# Substitutions in a minibinder against a bacterial glutamine amidotransferase domain-containing protein

The surface that this binder covers is made of helices and neighbouring loops on a bacterial glutamine amidotransferase domain-containing protein. The helices present isoleucines among asparagine and lysine side chains, while the loops offer leucine, proline and exposed backbone. The binder is a helical minibinder of 74 residues.

Target sequence: MYLLVDNYDSFTWNIYHYLSSFNVKVEVKRNDKLNIIDINNKQYHGIVFSPGPGKPENAGEMMKIINIYQGIIPMMGICLGHQAIAACFGAKIIKMKKVMHGKTDIINIIKKNNILKNVSNQFIATRYHSLEVSKKLLPLSIEVSAKTKSNNIMAIKIKNKNIYGLQFHPESIATEKGKVFFKNFINICNLNKRKNNEL

Starting binder sequence: MKEQIEFFKQLIKQLEKAEDQKEADKVQQRIVRALMDLYKKTDDPEMQKEINAAFDILVAVVLRKYKRFRRRRR

Every structure here is a computed model of the complex, and every outcome is a prediction from such models, not a measurement.

At the start, the binder's Val32, Met36 and Tyr39 in helix 2, with Phe55 and Val59 in helix 3, cover a patch containing target Ile36, Ile37 and Ile68. Binder Asp25 and Asp56 form salt bridges with target Lys161 and Lys64, respectively, and the loop after helix 3 reaches the target's loops. Each design makes one substitution in the parent sequence, meaning the best sequence so far.

## Design 1: p.Lys40Arg

What happens when arginine replaces Lys40 in the binder's helix 2?

Prediction: The substitution is expected to hurt. Lys40 only grazes target Asn40, yet with arginine the model cannot place the binder reliably. The positive charge is conserved, and so slight a contact does not explain the result. The starting sequence remains the parent.

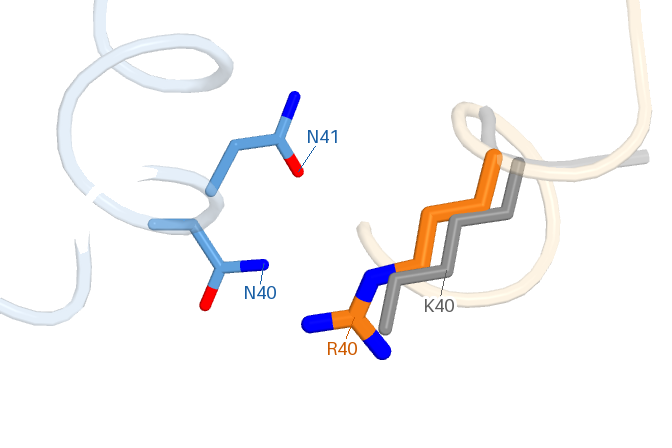
Binder p.Lys40Arg is overlaid on the parent pose near target Asn40 and Asn41, with the old side chain gray, the new one orange and target residues blue. In every panel, a dashed line is a polar contact in that particular model; the text counts only contacts that most of the models share.

## Design 2: p.Tyr66Arg

Can arginine stand in for Tyr66 in the binder's helix 3?

Prediction: This design is less likely to bind, by the model, and is set aside. Tyr66 hydrogen-bonds to target Gln70 and rests against both Gln70 and Phe89. No dependable arrangement emerges for the variant. Arginine can donate hydrogen bonds, but probably cannot reproduce the fit of the aromatic ring.

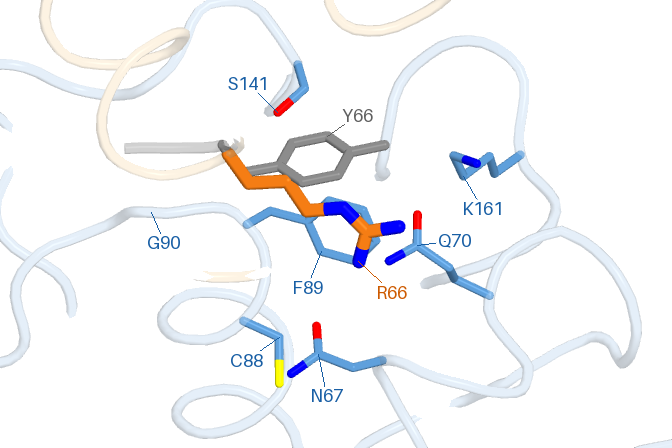
Binder p.Tyr66Arg is overlaid on the parent pose beside target residues including Gln70 and Phe89.

## Design 3: p.Val59Leu

How does the binder respond to leucine in place of Val59 in helix 3?

Prediction: Leucine is expected to hurt, so valine stays. Val59 sits against target Lys64, Asn67 and Ile68, whereas the variant's placement is uncertain. Leucine is also hydrophobic but reaches farther, and this parent may not accommodate the extra length.

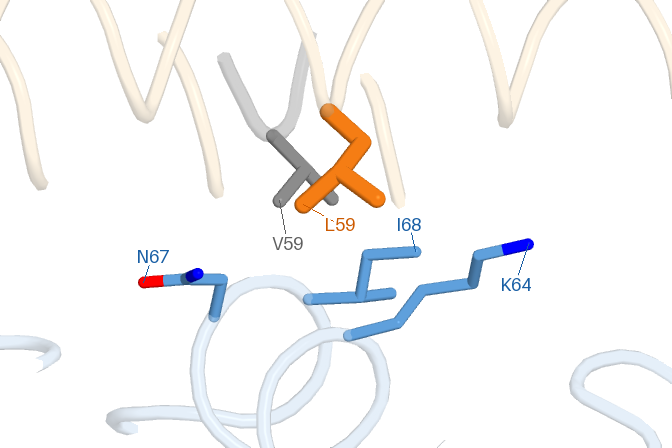
Binder p.Val59Leu is shown with target Lys64, Asn67 and Ile68.

## Design 4: p.Tyr39His

What follows from exchanging Tyr39, in the binder's helix 2, for histidine?

Prediction: By the model, binding becomes less likely, and the parent is kept. The tyrosine ring lies on target Ile37, while the histidine variant has no trustworthy binding position. A smaller, more polar ring is plausibly a poorer cover for isoleucine.

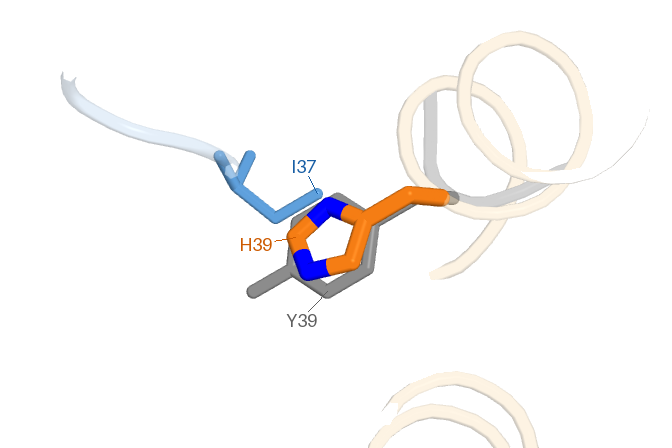
Binder p.Tyr39His is overlaid on the parent pose next to target Ile37.

## Design 5: p.Met36Tyr

What does tyrosine do in place of Met36 in the binder's helix 2?

Prediction: It is expected to hurt and is not retained. Met36 fits against target Ile37 and Asn40, and with tyrosine the model finds no convincing complex. Methionine can bend to follow a surface, which a broad, rigid ring may be unable to do here.

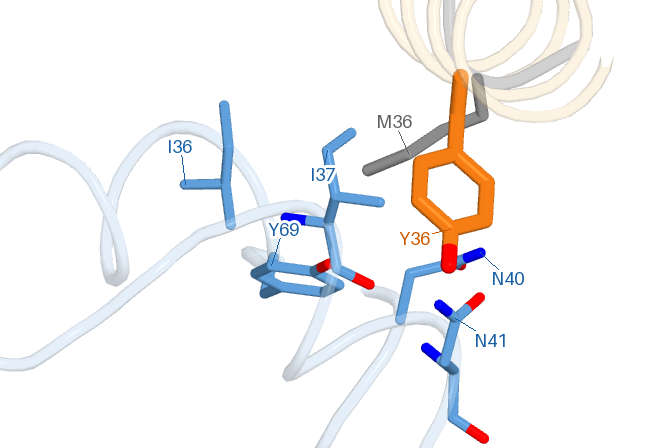
Binder p.Met36Tyr is overlaid on the parent pose near target Ile36, Ile37 and Asn40.

## Design 6: p.Arg70Met

How does methionine compare with Arg70 in the loop after the binder's helix 3?

Prediction: The model makes this design less likely to bind, so arginine stays. Arg70 hydrogen-bonds to the backbone of target Gly90. Methionine's side chain has no hydrogen-bond donor, which may be why the variant cannot be positioned with confidence.

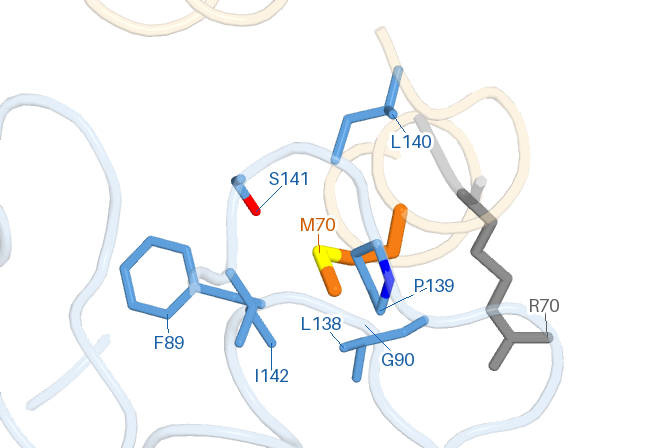
Binder p.Arg70Met is overlaid on the parent pose near target Gly90, Leu138 and Pro139.

## Design 7: p.Gln28His

What is the effect of histidine in place of Gln28 in the binder's helix 2?

Prediction: The substitution is expected to help. Gln28 hydrogen-bonds to the backbone of target Asn67. His28 keeps that bond and also lies against target Ile68 and Gln70, suggesting that the ring adds useful packing while doing the same polar job.

Elsewhere, binder Gln21 gains contact with target Ser141, and binder Val62 with target Asn67. Binder Arg71 loses its backbone hydrogen bond to target Leu138 and its contact with Leu140. The His28 design becomes the parent sequence.

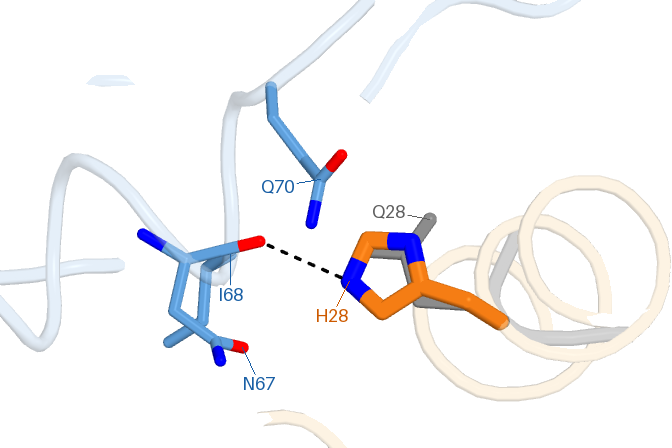
Binder p.Gln28His is shown with target Asn67, Ile68 and Gln70.

## Design 8: p.Tyr39Asn

With His28 in place, can asparagine take over from Tyr39 in the binder's helix 2?

Prediction: This design is far less likely to bind, by the model, and is dropped. The ring that covers target Ile37 is gone, and no reliable complex emerges. Together with the histidine result, this suggests that the position needs a large nonpolar face.

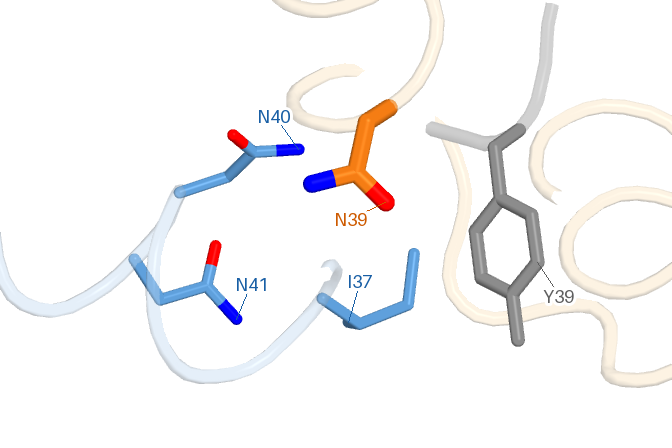
Binder p.Tyr39Asn is shown with target Ile37, Asn40 and Asn41.

## Design 9: p.Val62Leu

What changes when leucine replaces Val62 in the binder's helix 3?

Prediction: The substitution is expected to be roughly neutral. Either side chain leans on target Asn67. Binder His28 gains a hydrogen bond to the backbone of target Ile68, binder Val32 meets target Ile72, and binder Leu63 shifts from target Cys88 to Asn67. New contacts need not mean a better prediction, and the parent keeps valine.

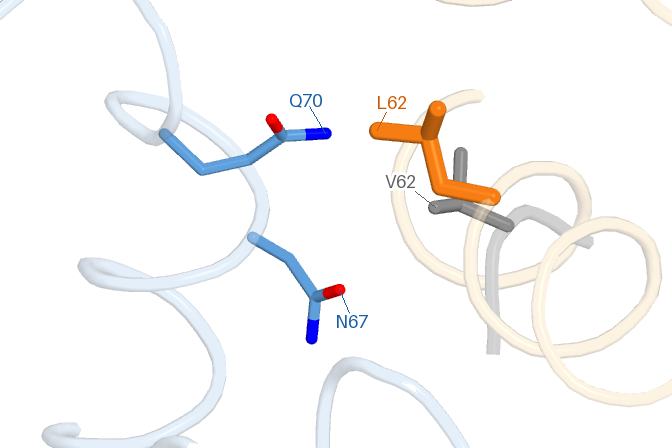
Binder p.Val62Leu is shown with target Asn67 and Gln70.

## Design 10: p.Lys40Arg

How does arginine at position 40 of helix 2 fare now that the binder carries His28?

Prediction: It is again expected to hurt, and lysine stays. Both side chains merely brush target Asn40 and Asn41. Binder Gln29 and Phe69 gain hydrogen bonds to the backbone of target Gly71 and Leu140, respectively, and binder Val32 meets target Ile72. Meanwhile, binder Arg70 loses contact with target Leu137. These mixed changes give no clear explanation.

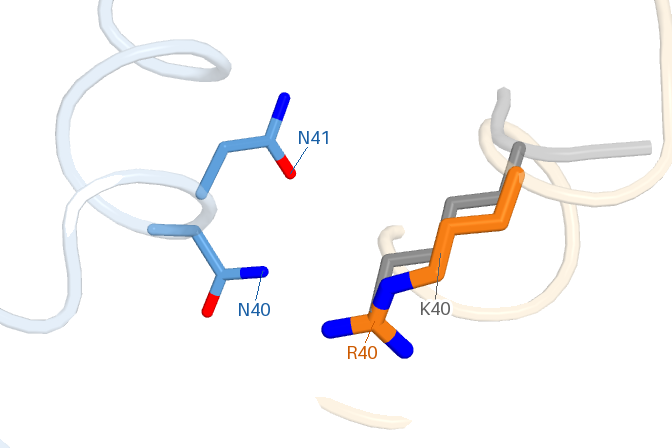
Binder p.Lys40Arg is shown with target Asn40 and Asn41.

## Design 11: p.Arg70Tyr

Can tyrosine fill the role of Arg70 in the binder's loop?

Prediction: Binding is less likely, by the model, so the parent stands. Here Arg70 bonds to the backbone of target Gly90 and lies along Leu137 and Pro139. The variant's position is unresolved. Since both methionine and tyrosine fall short, the site seems to favor arginine's combination of flexible reach and a charged, hydrogen-bonding tip.

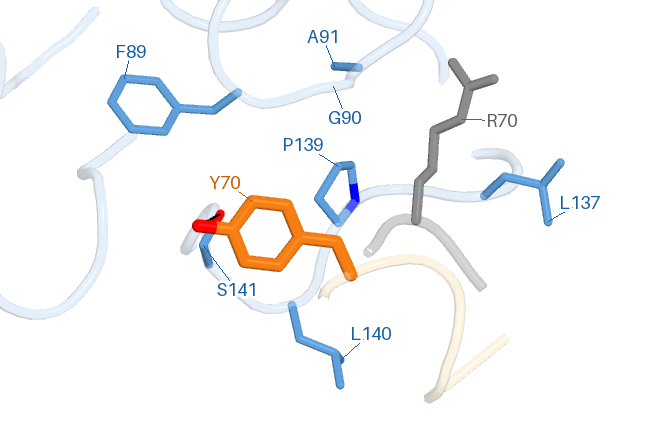
Binder p.Arg70Tyr is shown with target residues including Gly90, Leu137 and Pro139.

## Design 12: p.Tyr66Arg

What does replacing helix 3's Tyr66 with arginine do in the His28 binder?

Prediction: As before, the substitution is expected to hurt and is discarded. It removes the tyrosine that bonds to target Gln70 and touches Phe89, leaving no credible placement. The same outcome in both parents supports a role for the ring.

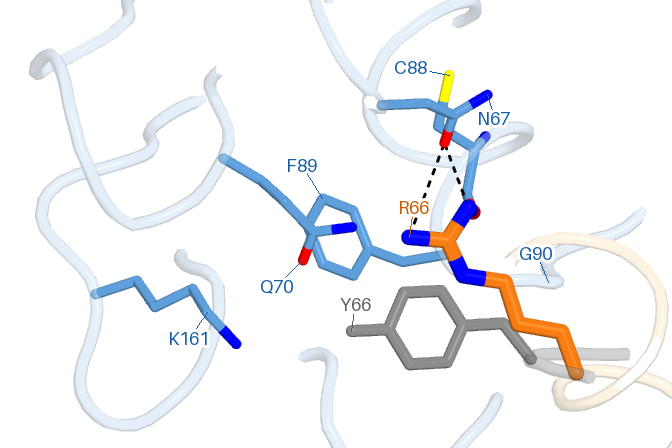
Binder p.Tyr66Arg is shown with target residues including Gln70, Cys88 and Phe89.

## Design 13: p.Asp25Asn

What happens when Asp25 in the binder's helix 2 becomes asparagine?

Prediction: The change is expected to hurt greatly, and aspartate is kept. Asp25 forms a salt bridge with target Lys161, while the asparagine variant has no well-defined place on the target. Because the side chains are nearly the same shape, loss of the negative charge is the likely cause.

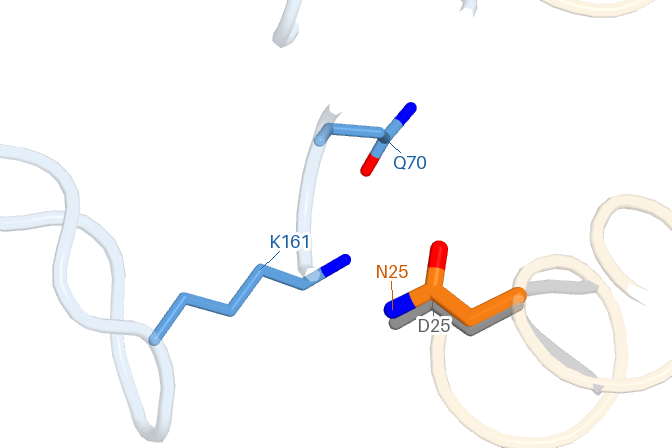
Binder p.Asp25Asn is overlaid on the parent pose near target Gln70 and Lys161.

## Design 14: p.Val59Leu

How does leucine at position 59 of helix 3 fare in the His28 binder?

Prediction: The design is far more likely to bind, by the model. Val59 touches target Lys64, Asn67 and Ile68, and Leu59 trades Ile68 for Met63. Binder His28 adds packing and a further hydrogen bond with target Asn67, and binder Tyr39 reaches target Ile36, although binder Tyr66 loses its hydrogen bond to target Gln70.

The same substitution is expected to hurt in design 3, and the parents differ only at position 28. Leucine's predicted benefit therefore depends on His28, perhaps because the two settle together around target Asn67. The parent sequence now carries both.

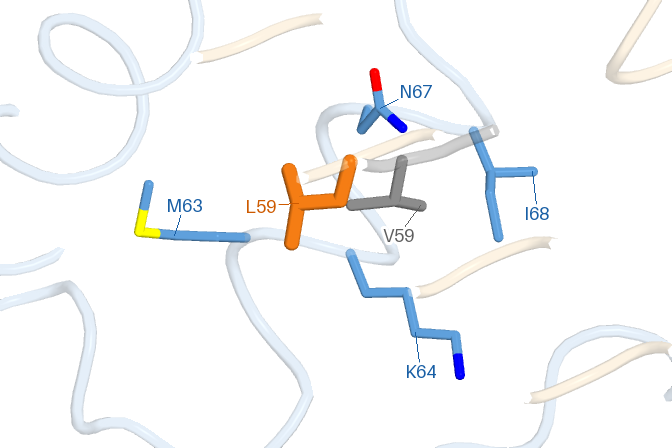
Binder p.Val59Leu is shown with target Met63, Lys64, Asn67 and Ile68.

## Design 15: p.Phe55Tyr

What comes of adding a hydroxyl to Phe55 in the binder's helix 3?

Prediction: Tyrosine is expected to hurt severely and is not carried forward. Phe55 nestles against target Ile36, Lys64 and Ile68. Tyr55 keeps the isoleucines, leaves Lys64, and both touches and hydrogen-bonds to target Asn40, with the binder sitting differently on the target. The hydroxyl may not fit the original, largely nonpolar site, and its new bond apparently does not compensate.

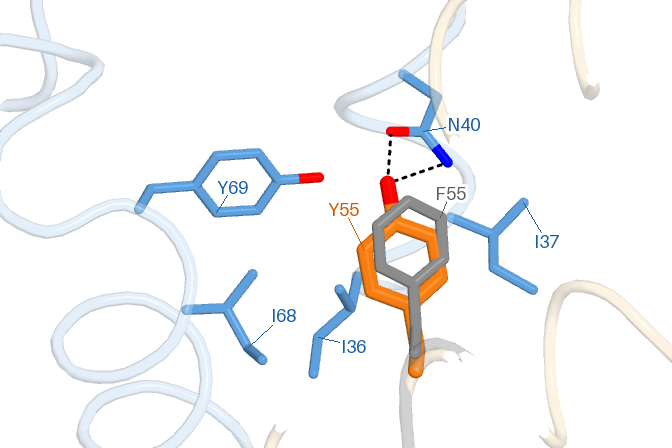
Binder p.Phe55Tyr is shown near target Ile36, Asn40 and Ile68, with the parent overlaid on the variant's pose.

## Design 16: p.Val62Thr

How does threonine compare with Val62 in the binder's helix 3?

Prediction: Threonine is expected to help, and it is kept. In this parent, Val62 only skims target Asn67 and Cys88, and Thr62 has similarly faint contact with Asn67 and Gln70. Binder Tyr66 regains its hydrogen bond to target Gln70, and binder Arg70 adds one to the backbone of target Leu137. A polar residue of valine's shape may suit these polar neighbours, but its own contacts explain little, so the benefit may be indirect.

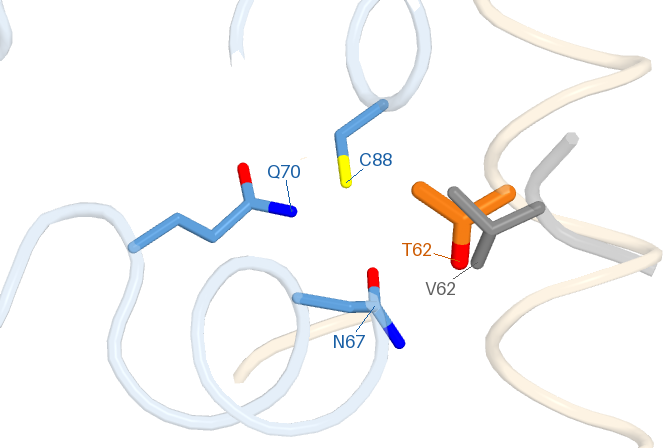
Binder p.Val62Thr is shown with target Asn67, Gln70 and Cys88.

## What this target wants from a binder

Design 16 is the best overall. It carries p.Gln28His, p.Val59Leu and p.Val62Thr, and by the model it is far more likely to bind than the starting sequence, with a confidently predicted interface.

Final binder sequence: MKEQIEFFKQLIKQLEKAEDQKEADKVHQRIVRALMDLYKKTDDPEMQKEINAAFDILLAVTLRKYKRFRRRRR

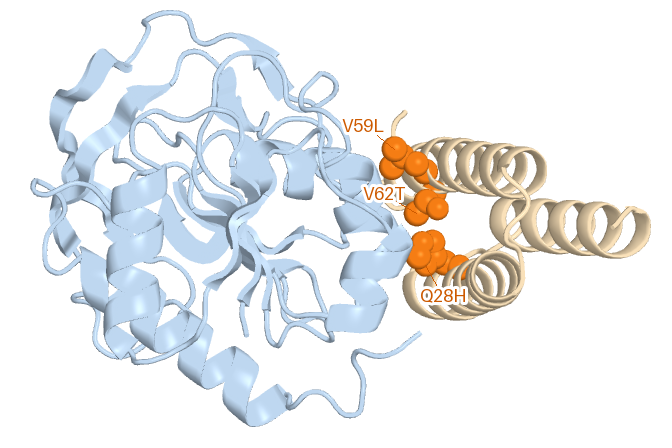
The whole final complex shows the target in pale blue and the binder in pale orange, with side chains that differ from the start as orange spheres.

The predictions favor hydrophobic cover for target Ile36, Ile37 and Ile68, supplied by binder Val32, a flexible Met36, and the rings of Tyr39 and Phe55. Around target Asn67, they favor a hydrogen-bonding histidine at binder position 28 paired with leucine at 59, and a small, polar threonine at 62.

Toward the target's loops, they favor a negative charge at binder position 25 for target Lys161, tyrosine at 66 for target Gln70 and Phe89, and arginine at 70 for the backbone of target Gly90 and Leu137. Binder Asp56 also pairs with target Lys64, although neither it nor Val32 is tested by substitution.

In the binder, the predictions argue against neutralizing Asp25, putting smaller polar residues at 39, placing tyrosine at 36 or 55, placing arginine at 40 or 66, and exchanging Arg70 for methionine or tyrosine. They also disfavor leucine at 59 while position 28 is still glutamine, so those positions are best chosen together.